# Antibody Fv variants against the putative tautomerase XF_1725

The starting design is an antibody Fv that sits against a helical stretch and adjoining loop of XF_1725, a putative tautomerase from Pseudomonadota. All structures and binding effects here are computed, not measured.

Target: MPHVVVKMFPGPSEDKKRALADRITEALIESIGSANESVSVAIQEVPSTRWMADVYRPDIEPNMSKLYKRPGYKPF

Starting design: VH: EVQLVESGGGLVQPGGSLRLSCAASGFTFSEHLMNWVRQAPGKGLEWVSWIIPGGDITYYADSVKGRFTISRDNAKNSLSLQMNSLRDEDTAVYYCARLLTLSKYRGGGVWGQGTTVTVSS VL: DIQMTQSPSSVSASVGDRVTITCRASQGISYVLAWYQQKPGKAPKFLIYAASRLASGVPSRFSGSGSGTDFTLTISSLQPEDFATYYCLQRYARAWTFGGGTKVEIK

Folding the sequences together gives this model.
């Protein structure tokens, strides 16, 4: 039962966010054999002024060694 | 060009076995979930099985569970279907297919030409 | 397993006619439905994905609609090259299921 939460800056249209969710779902089907019905995808828009406080420091920085894909940027 | 070519069809008696093969070219075979689909004479399409790129997760239609085994060899760009305990109702043209279409391959799925299996006493 | 019921099983129509084909799922499948065209002796050709989105290169006379359990494929003005059998496919469940097909015959 994969559940995916995407945190990103605001900007993309509703159509682009729906297309992103569909592509993420297909990636799970193809990579790990999920059924479409078993997948949920949430998209949370986080203002750029809140990224470091709400996403980077709580979720990325303390888990850096556990990330399967690491960011190419650092905080300032 | 993307191409799928099935082989291994033939005439077999009920209870017999047959192994189908599918050769892939023109795309990175090892990155794609693959399918077998069959079509009995004068009938519609029936999905048979899929296999993920890693080869370790598979799923089957109820009509073939326990009798058919899908497998792949990514080094040889080949997909296989081992068919055991064959029955009259397994008589069909068998297609190798790439059916997932929401990625960058929006021009449609890719199908082979099919290979014919006839199960007859 | 999700059963896909297609109707009609066949239709005879003239060039220029509007043809509507339906597909009904035995349970909700959201919009996770594709349409395929198959001409005699040929492998199927992809037409529609996500219930309503045309595949690349598909003529605009083809359209799809529906969500949940009831889906339609419409050919707005039938052409001679549209003689074929049409299939729906659900990929919502782990086991994928085709509809029984609709044969379109040109008078």

Numbering is sequential along each chain. The heavy-chain loops cover the target from Glu26 to Gly33, while the light-chain loops reach target Asp22, Glu26, Gly33, Asn36 and Glu37. Each variant is built on, and compared with, the baseline: the best design so far.

## CDR-L1, CDR-L3 and CDR-H3

Light-chain V32N, R91V and Y92K replace a valine against target Asn36, an arginine salt-bridged to target Glu26, and a tyrosine making packing contacts and backbone hydrogen bonds with target Asn36 and Glu37. With these installed, the Fv is predicted to be a far inferior binder. No reliable pose emerges, and the swaps cannot be judged separately.

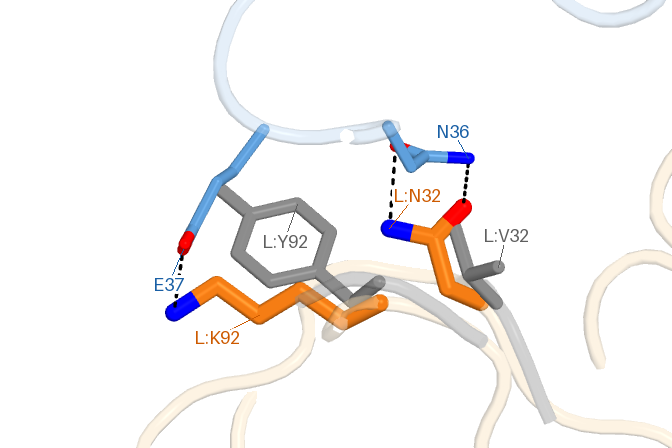
Light-chain Y92K and V32N near target Asn36 and Glu37, with old side chains gray, new ones orange and target residues blue. Here and below, any dashes link polar atoms that lie close in one sampled model; the discussion ignores those that don't recur across predictions.

Heavy-chain L100H swaps a leucine resting on target Glu26 and Ile29. Modelled against the target, the variant shows about the same affinity. The histidine finds no lasting contact and heavy-chain Leu33 loses some of its own, so the contacts do not explain the tolerance.

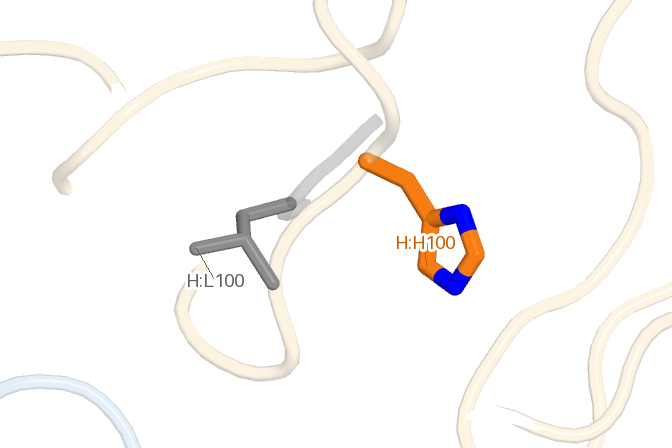
Heavy-chain L100H, with the old binder laid onto the new pose and no target residue close enough to draw.

Heavy-chain L102D alters a leucine lying on target Glu26. It comes with light-chain Y92F, at the contact with target Asn36 and Glu37, and light-chain R94T, where arginine hydrogen-bonds to the target Gly33 backbone. The prediction flags this variant as far looser than the baseline. Its pose is uncertain; a new carboxylate near target Glu26 may be repelled, though that swap is not isolated.

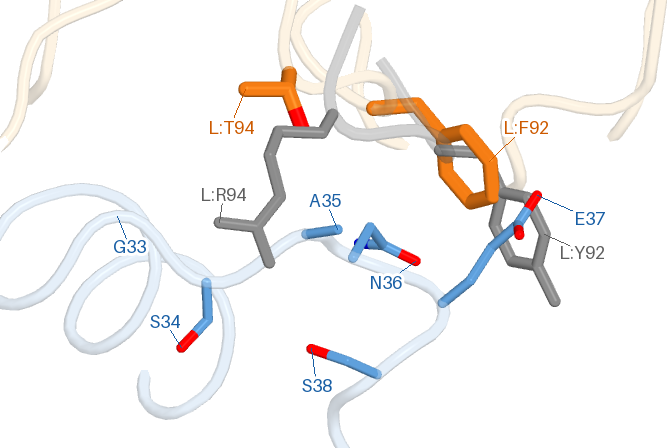
Light-chain Y92F and R94T beside target Gly33 through Ser38.

## CDR-H2 and the light-chain rim

Heavy-chain I52N and P53I accompany light-chain R94I. Beforehand, the isoleucine grazes the target around Ser31, the proline rests on target Glu30, and the arginine bonds to the target Gly33 backbone. Introduced together, the swaps improve predicted affinity, and all are carried into the baseline.

Heavy-chain Asn52 hydrogen-bonds to the target Ser31 backbone. Heavy-chain Ile53 lies against target Glu30 and Ser31 and bonds backbone to backbone with Glu30, plausibly through the amide hydrogen that proline lacks. Light-chain Ile94 makes only glancing contact. Elsewhere, heavy-chain Tyr105 meets target Arg23, and target Glu30 gains a salt bridge with heavy-chain Arg106 but loses its hydrogen bond with heavy-chain Leu33. No single swap can take the credit.

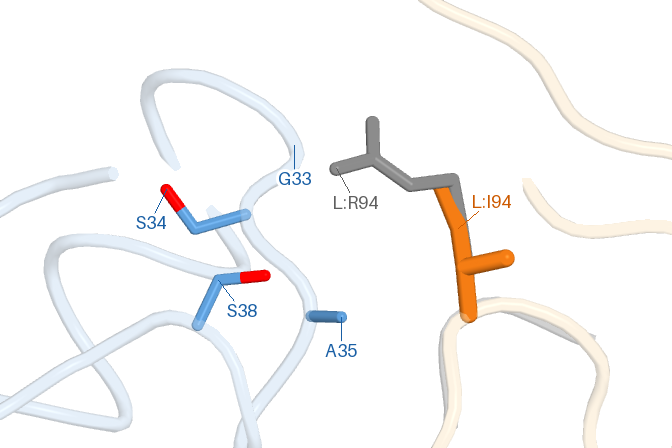
Light-chain R94I beside target Gly33, Ser34, Ala35 and Ser38.

Heavy-chain I53V shortens the side chain touching target Glu30 and Ser31. With it in place, the Fv is expected to bind about equally well. Valine gives up the serine contact but keeps the glutamate packing and backbone bond, suggesting that these matter more.

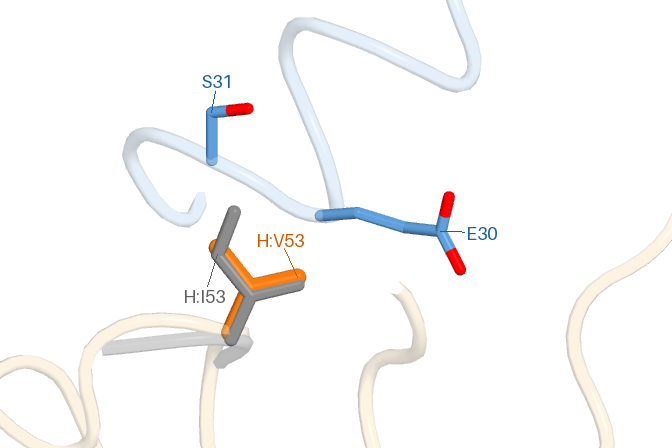
Heavy-chain I53V beside target Glu30 and Ser31.

Light-chain Y31W replaces a tyrosine that touches and hydrogen-bonds to target Asp22. This variant is predicted to bind much like the baseline. Tryptophan holds no stable contact and heavy-chain Tyr105 leaves target Arg23, while heavy-chain Leu33 regains its bond to target Glu30, perhaps compensating.

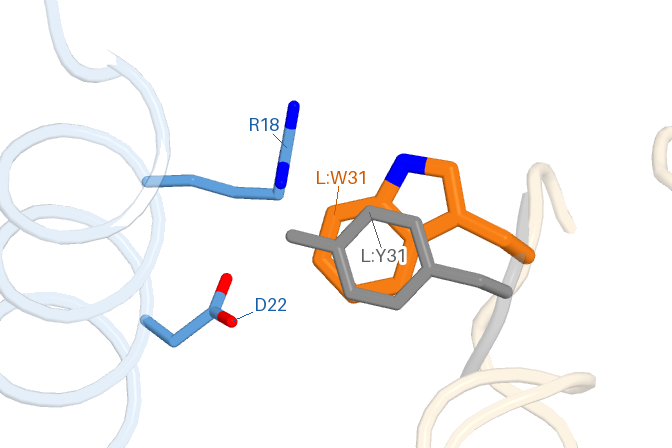
Light-chain Y31W near target Arg18 and Asp22.

Heavy-chain N52V removes the amide bonded to the target Ser31 backbone. With valine installed, the Fv is predicted to be a superior binder and becomes the baseline. Valine nestles against target Glu30 and Ser31, and the backbone bond from heavy-chain Leu33 to Glu30 returns. A compact nonpolar group seems to fit this helix end better than a polar one.

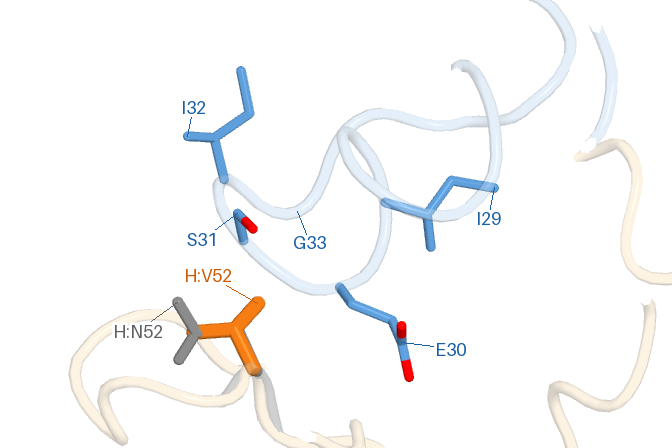
Heavy-chain N52V beside target Ile29 through Gly33.

## Around target Glu26

Heavy-chain L102K swaps a leucine that now touches target Asp22 and Glu26, with a backbone hydrogen bond to the latter. Computed against the target, affinity is essentially unchanged. Lysine only brushes target Arg23 and Glu26; attraction to this acidic surface may offset the lost contacts.

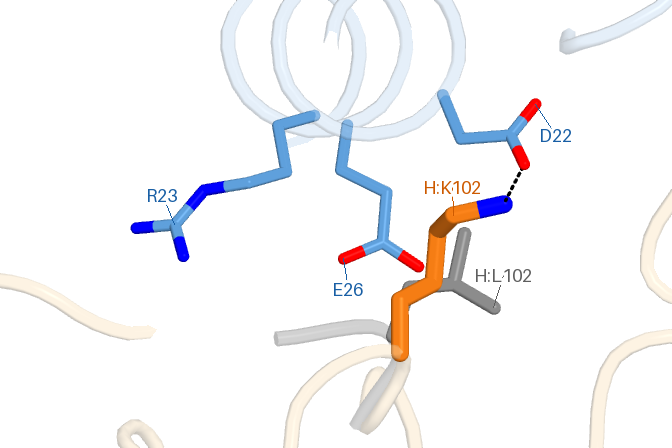
Heavy-chain L102K near target Asp22, Arg23 and Glu26.

Light-chain R91Q replaces an arginine that, in this baseline, only skims target Glu26 and Asn36. The prediction flags it as tighter, and the swap joins the baseline. Glutamine itself hardly reaches the target, but heavy-chain Ser103 now hydrogen-bonds to target Glu26 through backbone and side chain, and heavy-chain Arg106 settles against the same glutamate. The benefit looks indirect, perhaps from giving CDR-H3 room.

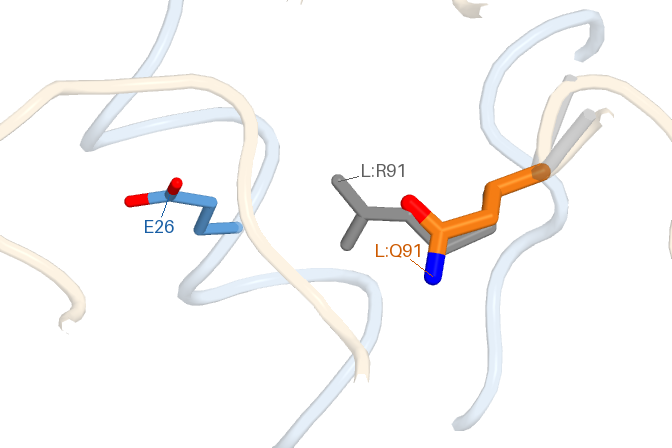
Light-chain R91Q near target Glu26.

Heavy-chain L102N changes the leucine now spread across target Asp22, Thr25 and Glu26. Introduced into the Fv, it compromises predicted affinity. Asparagine adds a hydrogen bond to target Glu26 but leaves the other two residues, and heavy-chain Ser103 and Arg106 each lose a Glu26 contact. A short, neutral amide may compete with its neighbours while offering neither leucine's packing nor lysine's charge.

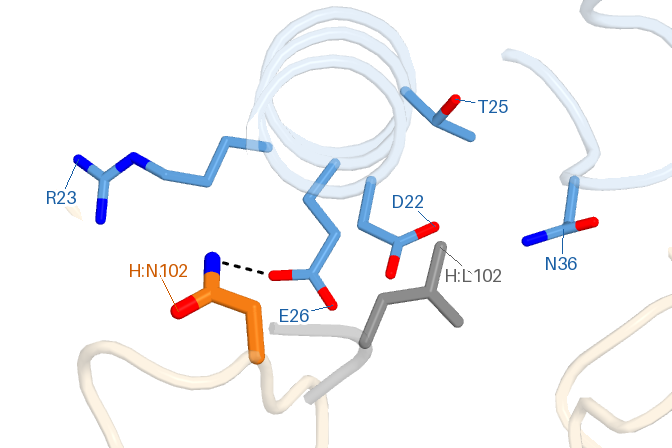
Heavy-chain L102N among target Asp22, Arg23, Thr25, Glu26 and Asn36.

## The helix end and adjoining loop

Heavy-chain I53H puts a ring where isoleucine meets target Glu30 and Ser31. With it in place, the Fv is expected to bind worse. Histidine keeps those contacts and adds a hydrogen bond to the serine, so the contacts do not explain the loss. Partly burying a polar ring may cost more than the bond repays.

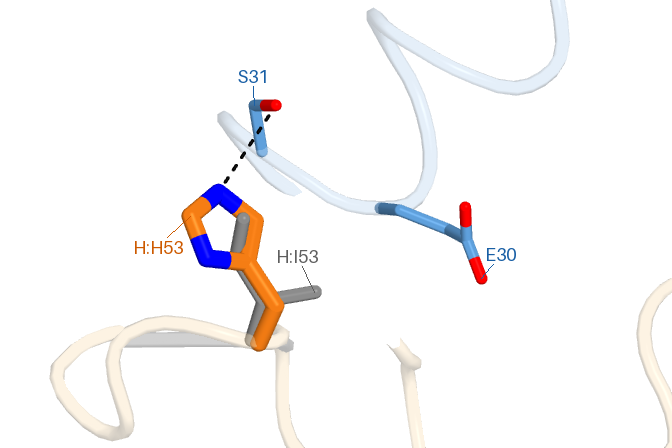
Heavy-chain I53H beside target Glu30 and Ser31.

Light-chain A93T enlarges a residue that scarcely reaches target Ala35 and Glu37. The variant is predicted to bind about like the baseline. Threonine stays just as peripheral, which probably explains the tolerance.

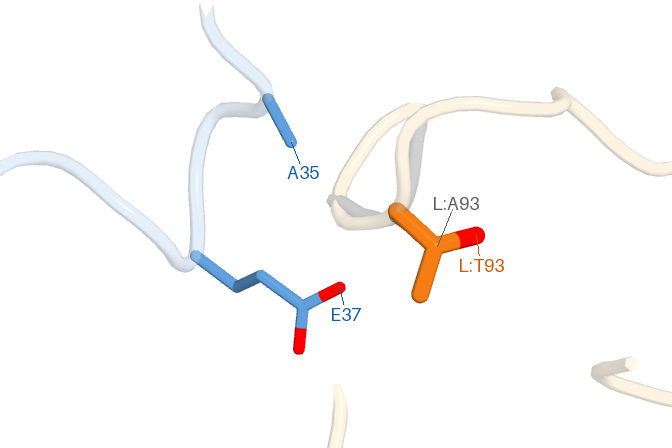
Light-chain A93T near target Ala35 and Glu37.

## Packing across both chains

Heavy-chain L102R comes with light-chain V32T and I94N. The leucine covers target Asp22, Thr25 and Glu26, the valine meets target Asn36, and the isoleucine grazes the target around Ala35. With these installed, the Fv is modelled as a far inferior binder.

The arginine packs against target Glu26 alone, the threonine keeps the valine's contact, and the asparagine touches target Ala35 and bonds to its backbone. Heavy-chain Ser103 loses its side-chain bond to target Glu26. A disturbed CDR-H3 is one possible cause, but the swaps are not separated.

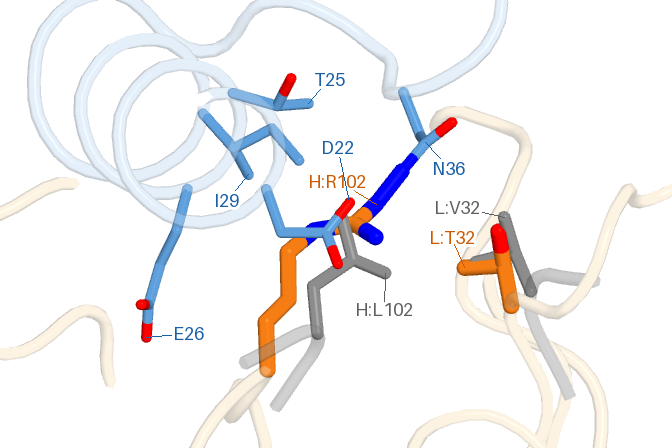
Heavy-chain L102R and light-chain V32T with target Asp22, Thr25, Glu26, Ile29 and Asn36.

Heavy-chain L33S and I53V accompany light-chain R53N. The leucine lies on target Ile29 and Glu30, the isoleucine on target Glu30 and Ser31, and the arginine has no stable contact. Computed against the target, the variant loses affinity.

The serine hydrogen-bonds to target Glu30 but leaves Ile29, the valine leaves target Ser31, and the asparagine remains unengaged. Heavy-chain Trp50 and Tyr59 pick up target Ile29 and Gly33, respectively. Since I53V alone is neutral on an earlier baseline, lost leucine packing is the likeliest cause.

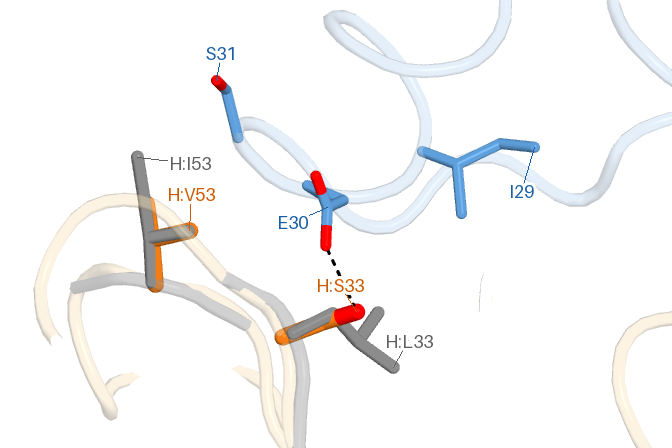
Heavy-chain L33S and I53V beside target Ile29, Glu30 and Ser31.

Heavy-chain L33M and L100H replace two leucines that both touch target Ile29 and Glu30, while light-chain Y92T removes the ring lying on target Asn36 and Glu37. The prediction flags the combination as looser than the baseline. Methionine keeps the packing without the backbone bond to target Glu30, histidine disengages, and threonine retains only backbone bonds. Any of these losses could contribute.

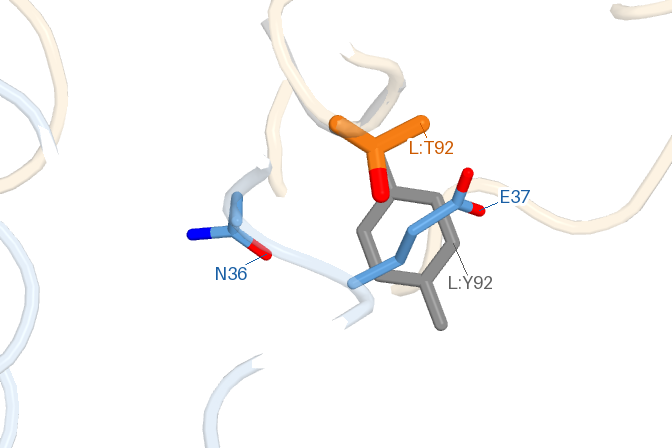
Light-chain Y92T beside target Asn36 and Glu37.

## The whole interface

The best design carries heavy-chain I52V and P53I with light-chain R91Q and R94I. It is predicted to bind far better than the start, with a confidently modelled interface.

Final design: VH: EVQLVESGGGLVQPGGSLRLSCAASGFTFSEHLMNWVRQAPGKGLEWVSWIVIGGDITYYADSVKGRFTISRDNAKNSLSLQMNSLRDEDTAVYYCARLLTLSKYRGGGVWGQGTTVTVSS VL: DIQMTQSPSSVSASVGDRVTITCRASQGISYVLAWYQQKPGKAPKFLIYAASRLASGVPSRFSGSGSGTDFTLTISSLQPEDFATYYCLQQYAIAWTFGGGTKVEIK

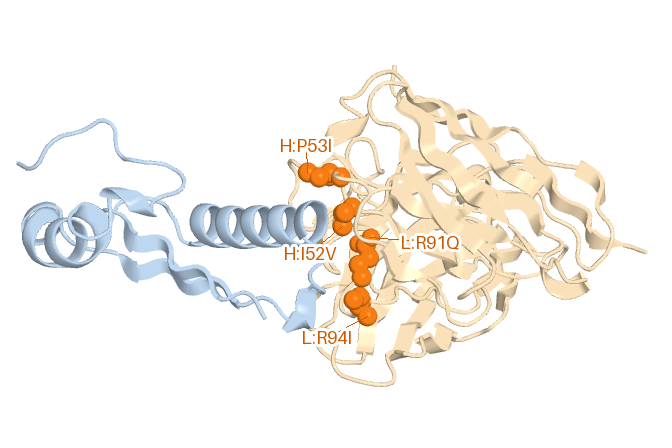
The final complex, with the target pale blue, the binder pale orange and side chains that differ from the start as orange spheres.

The predictions favor nonpolar packing along the target helix, with polar partners for its glutamates. Heavy-chain Leu33 and Leu100 cover target Ile29 and Glu30, although histidine is tolerated at the second position. Heavy-chain Ser103 hydrogen-bonds to target Glu26, and heavy-chain Arg106 pairs with target Glu30. In the heavy chain, the preferred choices are valine at 52, isoleucine or valine at 53, and leucine or lysine at 102.

In the light chain, the predictions favor glutamine over arginine at 91, and keeping Val32 against target Asn36 and Tyr92 against target Asn36 and Glu37, though those two are changed only in combinations. They disfavor histidine at heavy-chain 53, asparagine at heavy-chain 102, and replacing several packing residues with polar ones at once. An extra hydrogen bond does not by itself mean tighter predicted binding.